Side-chain swaps in a minibinder against a DUF177 domain-containing protein

The target is a DUF177 domain-containing protein from Actinomycetota.

Target sequence: MARLLAFNAAELLRRPGTERLLDCTLTAAELGLADNRFTPDDAIEVHLRLESLNDGIVVVGSISVPWHGQCRRCLKPLAEVAVCDVDELYQTVVTNPEAFEIVDNQLDLSPMARELALLDAPDSPLCRPDCAGLCPVCGADSNQVLCGCAAPVVASQWAVLDQLKEQLGGNEI

Starting binder sequence: RERERELEERERKKELAKKLLKAAIKKFKISNFIQAFNAAKEIAKIVGDDDDGYYLNADDIRELLQ

Predicted starting complex, target first:
């Protein structure tokens, strides 16, 4: 991956109280957003302010990340922009467990930006809070029609899934 | 780091849901999207304890059906 959001912070660190603005555009691919929510050529807008402290740099601002998907209940296509709020601390000697490390005076914002994008872009979006979803029998959109289908699939058909979960999920032990 | 832990937890739930859906597709010979979508909804209830649920997105479901 390219180091598009990485730069030398020596001058900033030498002058506490100074700031620098970072306004740029990169693609989802350049930031490493490769999962099915992102289109590789979509533009990620970065608007950050870096403020120097005695032993670190505070990074504040926003990152705008386009995403797409379908409603998890009714499959309505959704395409929106997640505006991720940035409020991060980078330190040369990490004393704050939530802070990122500055190594060799290099300030790399890419891992932080990637994390924010992955979290703030919805993974299983909902078109509206009260979406009725699809009929489990015929697939009709229950937000628009009442199809009259009988009761849904028998619950016993799915009971084996609890057993499979126990076989597959043992990461706590 | 809190954000990193949250991403790891999300990824863990996603991988479990994918394994369960693969198993359900094989066991029930699921061949169309609506059947897989219904199975994924039941899996969400199982993976997301206490009715919180974790839902595989439509593209994840399509990928597993291929």

All structures and binding effects described here are computed predictions, and none has been measured.

1. Should glycine in place of Leu7 and tyrosine in place of Phe28 be adopted in the binder, the target is predicted to be held far more weakly. Leu7, in helix 1, rests against target Glu115, Leu118 and Leu119, and glycine gives up nearly all of this packing. Tyr28 still meets target Trp158 and Val160, so the missing leucine is the likelier cause. The starting binder remains the working design, against which each mutant is compared.

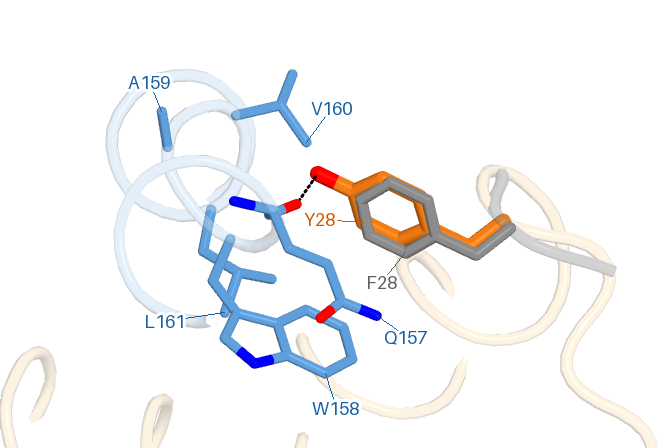
Tyrosine (new side chain, orange) in place of Phe28 (old, gray), with target Gln157, Trp158 and Val160 (blue). The close-ups each come from a single predicted structure, whose polar contacts are dashed; the description keeps to bonds found in a majority of the models.

2. Per the modelling, aspartate in place of Glu2 with valine in place of Leu7 appears roughly neutral, and neither is kept. Asp2 retains a backbone hydrogen bond to target Glu98. Valine reaches the same target residues as leucine, suggesting that a smaller branched hydrophobic group suffices.

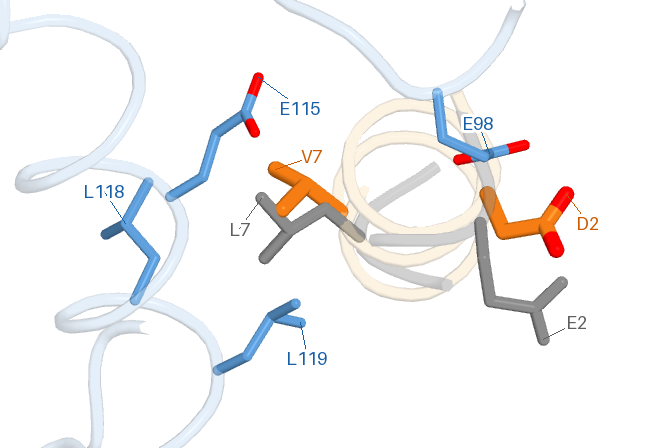
Valine in place of Leu7 and aspartate in place of Glu2, with target Glu98, Glu115, Leu118 and Leu119.

3. With histidine in place of Asn57 and asparagine in place of Asp59, predicted affinity turns out about unchanged, and the working design stands. Loop position 57 loses hydrogen bonds to target Asn36 and the target Asp123 backbone, while position 59 leaves target Asn36. A new salt bridge from binder Arg10 to target Asp123 may compensate.

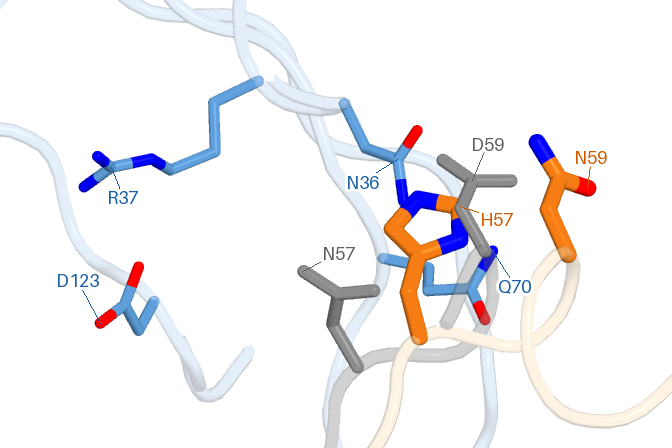
Histidine in place of Asn57 and asparagine in place of Asp59, with target Asn36 and Asp123.

4. Arginine in place of Leu7 with valine in place of Leu20 is flagged for a predicted affinity loss and dropped. Arg7 forms a salt bridge with target Glu115 but leaves target Leu119, and binder Arg3 loses its bridge to target Glu88. Val20 keeps the leucine's partners, so the cost probably arises around position 7.

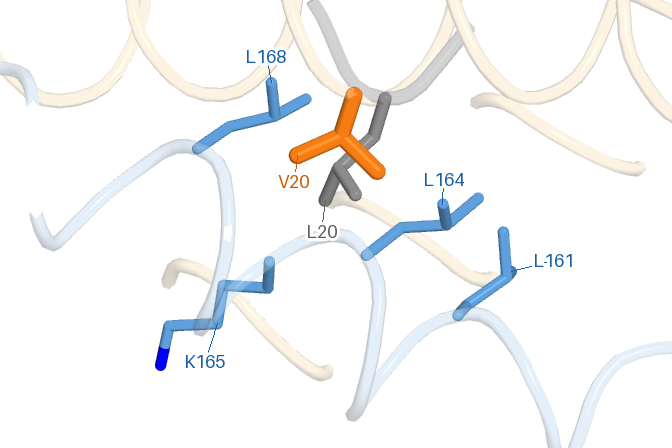
Valine in place of Leu20, with target Leu164, Lys165 and Leu168.

5. Should glutamate in place of Arg3 and leucine in place of Glu42 be adopted, a far weaker hold is expected, so both are discarded. No reliable complex emerges. Arg3 normally pairs with target Glu88 and Glu115, which would plausibly repel a glutamate, although the swap at position 42, beside target Trp158, may contribute.

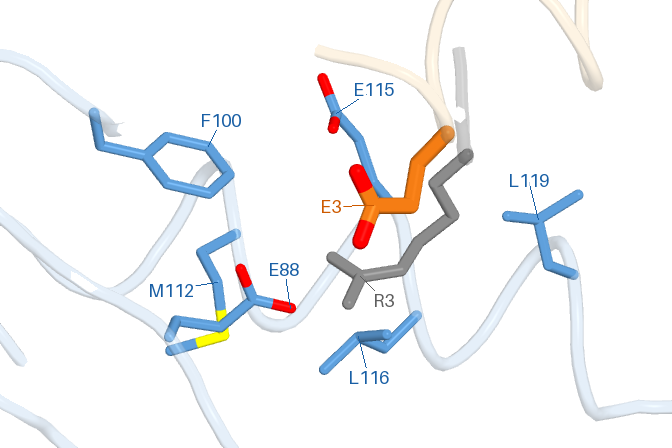
Glutamate in place of Arg3, with target Glu88, Glu115, Leu116 and Leu119.

6. Per the computation, glutamate in place of Leu7 with alanine in place of Ile43 appears to compromise binding severely. The mutant cannot be placed with confidence and is dropped. Ile43 only grazes target Leu161, so suspicion falls on putting an acid beside target Glu115 and the hydrophobic target Leu118 and Leu119.

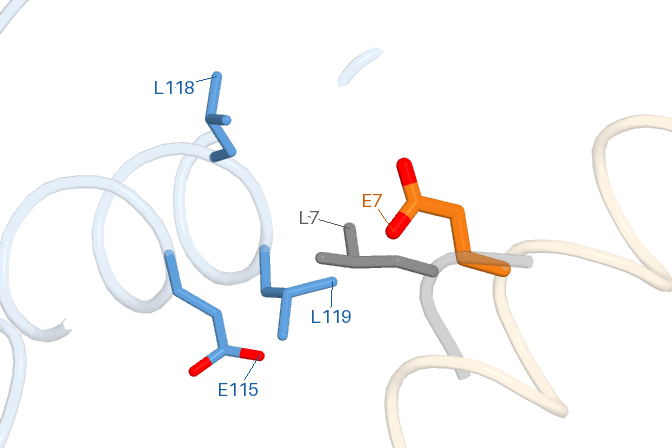
Glutamate in place of Leu7, with target Glu115, Leu118 and Leu119.

7. With lysine in place of Phe37 and leucine in place of Ile43, computed affinity turns out far lower, and neither is retained. The binding mode becomes uncertain. In the working design, Phe37 of helix 2 lies against target Arg72, Arg73 and Leu75, where lysine would presumably sacrifice ring packing and bring like charges together.

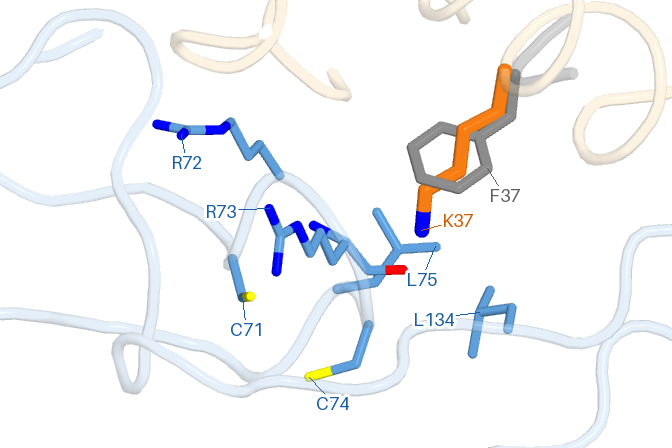
Lysine in place of Phe37, laid onto the earlier pose, with target Arg72, Arg73 and Leu75.

8. Isoleucine in place of Arg1 with phenylalanine in place of Leu7 is flagged for a large predicted affinity loss and set aside. Ile1 forfeits salt bridges to target Glu88 and Glu98 and contact with target Phe100. The bulkier Phe7 retains only target Leu119. Either swap could loosen this end of helix 1.

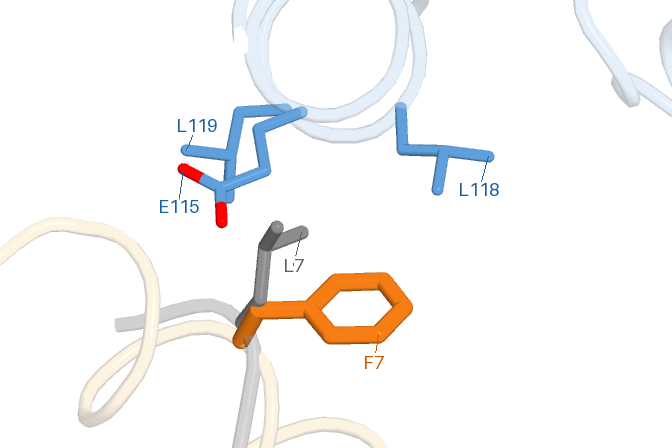
Phenylalanine in place of Leu7, with target Glu115, Leu118 and Leu119.

9. Should serine in place of Leu20 and valine in place of Asp60 be adopted, the target is predicted to be held about equally tightly. Serine surrenders most packing against target Leu164, Lys165 and Leu168. Val60 loses a hydrogen bond to target Asn36 but removes a like charge near target Asp123, so the effects may cancel. Neither is carried forward.

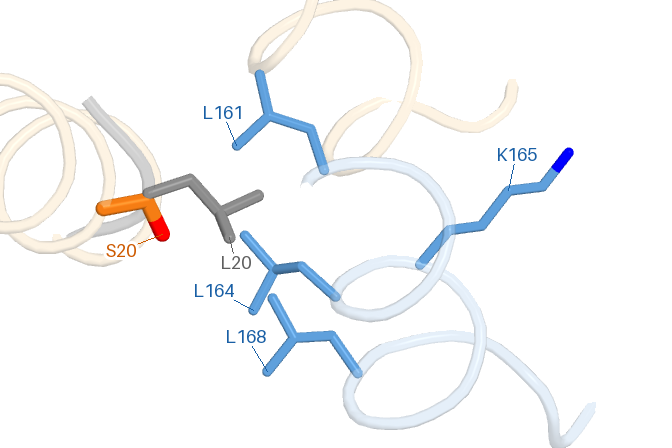
Serine in place of Leu20, with target Leu164, Lys165 and Leu168.

10. Per the modelling, isoleucine in place of both Lys41 and Glu42 appears to compromise binding, and the mutant is dropped. Position 41 stays peripheral, while Ile42 keeps target Trp158 and adds target Leu161. These contacts do not explain the loss.

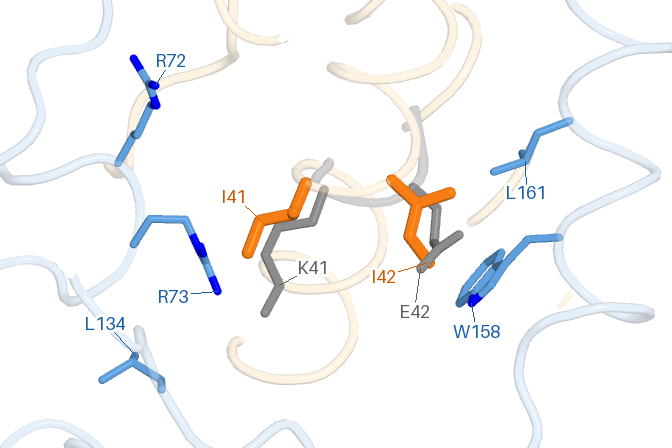
Isoleucine in place of Lys41 and Glu42, with target Arg72, Arg73, Trp158 and Leu161.

11. With isoleucine in place of Tyr55 and lysine in place of Arg62, predicted affinity is essentially unchanged, as is the working design. Position 55 lets go of target Arg72 and Ser124, and position 62 loses its hydrogen bond to target Gln70. These contacts may be dispensable, or offset as binder Arg10 pairs with target Asp123.

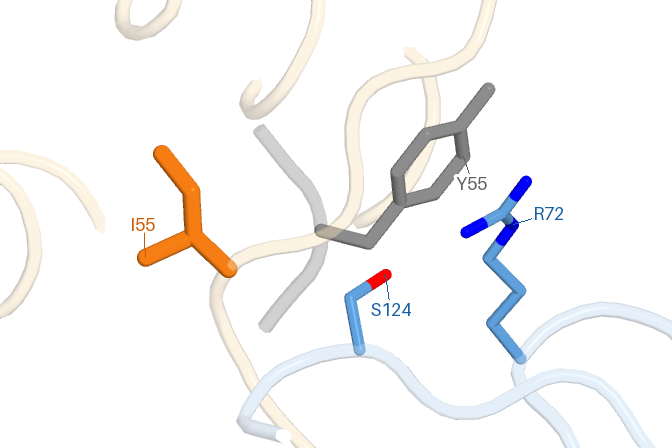
Isoleucine in place of Tyr55, with target Arg72 and Ser124.

12. Glycine in place of Ala23 with lysine in place of Ala39 is flagged for a computed affinity loss and discarded. Ala39 sits against target Trp158. In the mutant the binder shifts, and its positions 28, 39 and 42 all lose that tryptophan. Lysine may be too large here, and glycine may also destabilize helix 1.

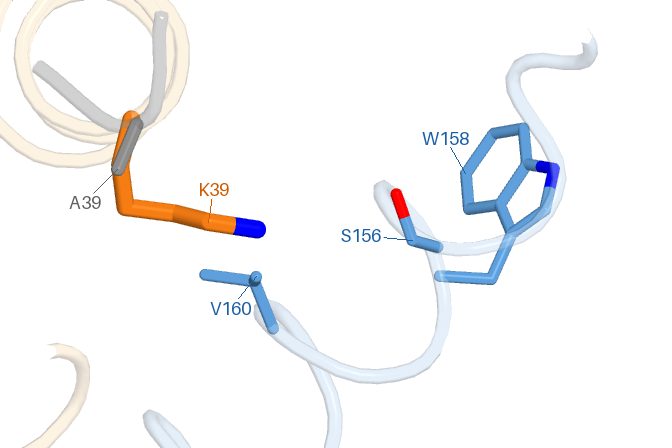
Lysine in place of Ala39, with target Ser156, Trp158 and Val160.

13. Should valine in place of Ala23 and leucine in place of Ile34 be adopted, the target is expected to be held more tightly. Both original residues make only glancing contact. Val23 now rests on target Leu164, and Leu34 on target Cys138 and Gly139, suggesting a closer hydrophobic fit at either or both sites. This mutant becomes the working design.

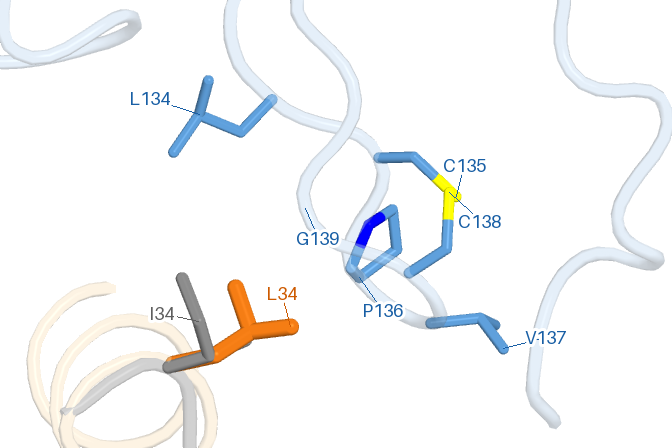
Leucine in place of Ile34, with target Pro136, Cys138 and Gly139.

14. Per the computation, lysine in place of Gly53 with glutamine in place of Tyr55 appears to boost binding. Neither loop position has a steady partner in the design from mutant 13. Gln55 now lies against target Arg72 and hydrogen-bonds to its backbone, while its own backbone bonds to target Ser124. Binder Asp52 also gains contacts with target Arg72, so the loop may be better seated. Both swaps are kept.

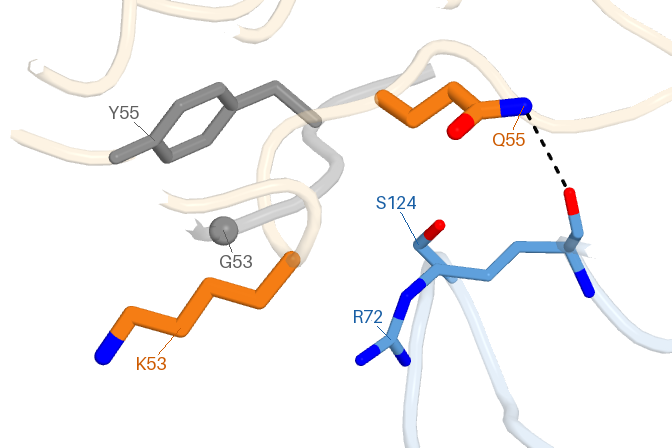
Glutamine in place of Tyr55 and lysine in place of Gly53, with target Arg72 and Ser124.

15. With isoleucine in place of Phe28 and tryptophan in place of Asp52, modelled affinity turns out far lower, and both are rejected. No dependable pose is found. Tryptophan cannot reproduce the salt bridges from Asp52 to target Arg72 and Arg73, a plausible cause, although Phe28's packing against target Gln157 and Trp158 may suffer too.

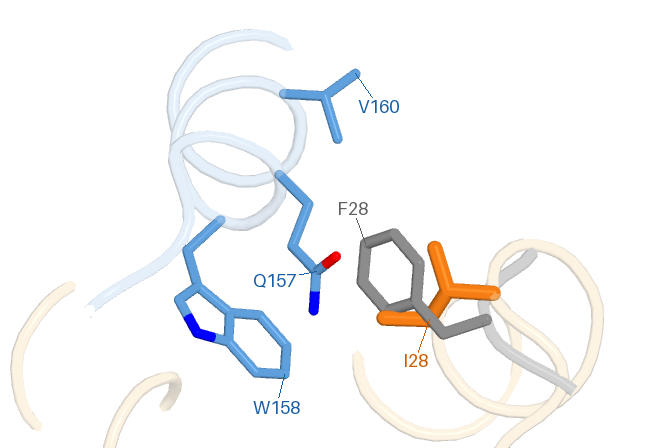
Isoleucine in place of Phe28, laid onto the earlier pose, with target Gln157, Trp158 and Val160.

16. Alanine in place of Phe28 with leucine in place of Ile46 is flagged as making little difference to predicted affinity, and is not kept. Ala28 leaves target Gln157 and Trp158, while position 46 trades target Leu161, Asp162 and Lys165 for target Leu168. The contacts do not explain this tolerance, but the Phe28 ring seems nonessential, which points toward the Asp52 swap in mutant 15.

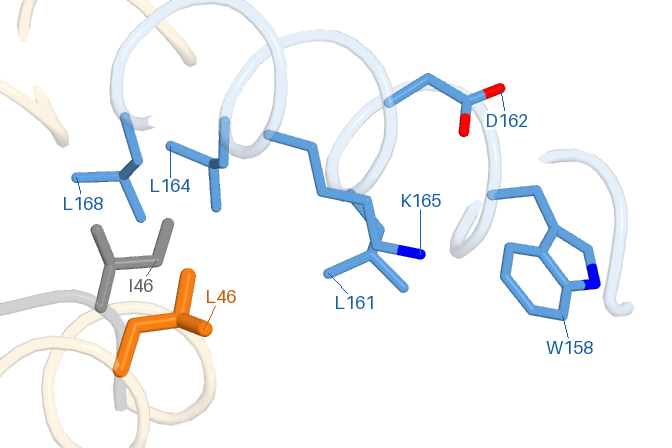
Leucine in place of Ile46, with target Leu161, Asp162, Lys165 and Leu168.

17. Should arginine in place of Glu2 and serine in place of Asp60 be adopted, a tighter hold is predicted, and both enter the working design. Position 2 goes from grazing target Glu98 to hydrogen-bonding with it through the binder backbone. Ser60 gives up target Asn36 but removes an acid near target Asp123, which binder Lys14 now contacts. Less repulsion from these acidic patches may help, although removing Asp60 brings no net gain in mutant 9.

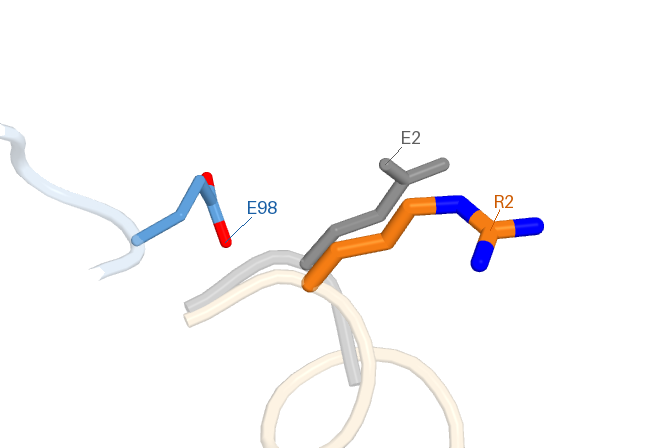
Arginine in place of Glu2, with target Glu98.

18. Per the modelling, serine in place of Arg10 with arginine in place of Asn38 appears to weaken binding greatly, and neither is retained. The short serine loses hydrogen bonds to the backbone of target Leu118 and Leu119. Arg38 still touches target Pro136 but no longer bonds to its backbone. Either loss could matter.

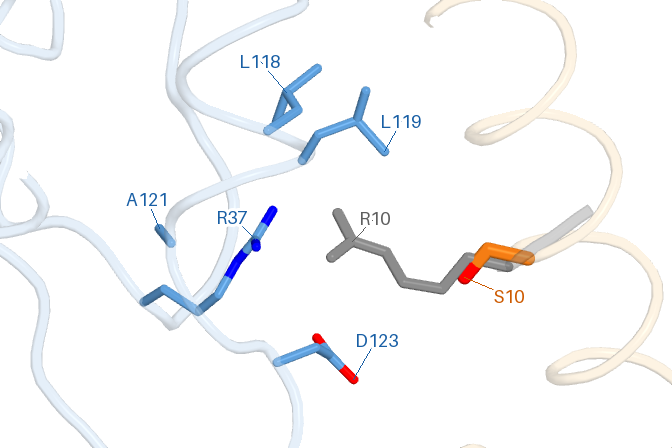
Serine in place of Arg10, with target Leu118, Leu119 and Asp123.

19. With histidine in place of Arg12 and tyrosine in place of Leu16, predicted affinity turns out far lower, and the working design stands. Arg12 has little contact to lose. Leu16 nestles against target Lys165, Leu168 and Gly169, whereas Tyr16 meets target Pro97 instead, suggesting that the larger ring fits the original site poorly.

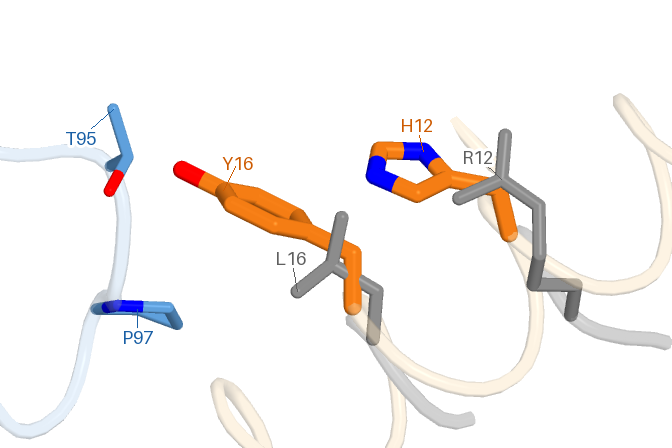
Tyrosine in place of Leu16 and histidine in place of Arg12, the old binder laid onto the new pose, with target Thr95 and Pro97.

The best design overall is mutant 17, which carries Arg2, Val23, Leu34, Lys53, Gln55 and Ser60. Its interface is modelled with confidence, and it is predicted to bind far better than the starting binder.

Final binder sequence: RRRERELEERERKKELAKKLLKVAIKKFKISNFLQAFNAAKEIAKIVGDDDDKYQLNADSIRELLQ

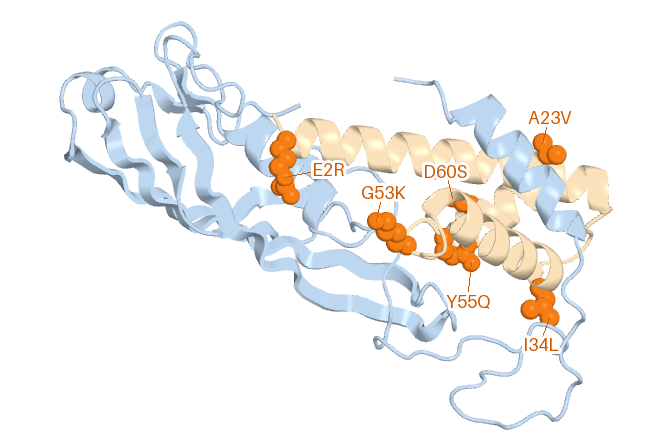
The final complex, with the target pale blue, the binder pale orange and side chains that differ from the start as orange spheres.

Because the swaps come in pairs, preferences at single positions are inferences. In and just before helix 1, the predictions favor arginines at binder positions 1 to 3, near target Glu88, Glu98 and Glu115, with leucine or valine at 7 and Arg10 reaching the backbone of target Leu118 and Leu119. Along target Trp158 to Leu168, they favor compact hydrophobic binder residues: Leu16, Val23 and Ala39. In helix 2 they also favor Leu34 and a hydrogen-bonding Asn38 against the target loop around Pro136, and aromatic Phe37 against target Arg73 and Leu75. In the following binder loop they favor acidic Asp52 opposite target Arg72 and Arg73, together with Lys53 and Gln55, and beyond it a neutral Ser60.

The predictions disfavor like charges at binder positions 3 and 37, glycine, charge or an aromatic ring at 7, added bulk at 16, 39 or 52, and paired isoleucines at 41 and 42. Extra contacts alone do not guarantee better predicted binding.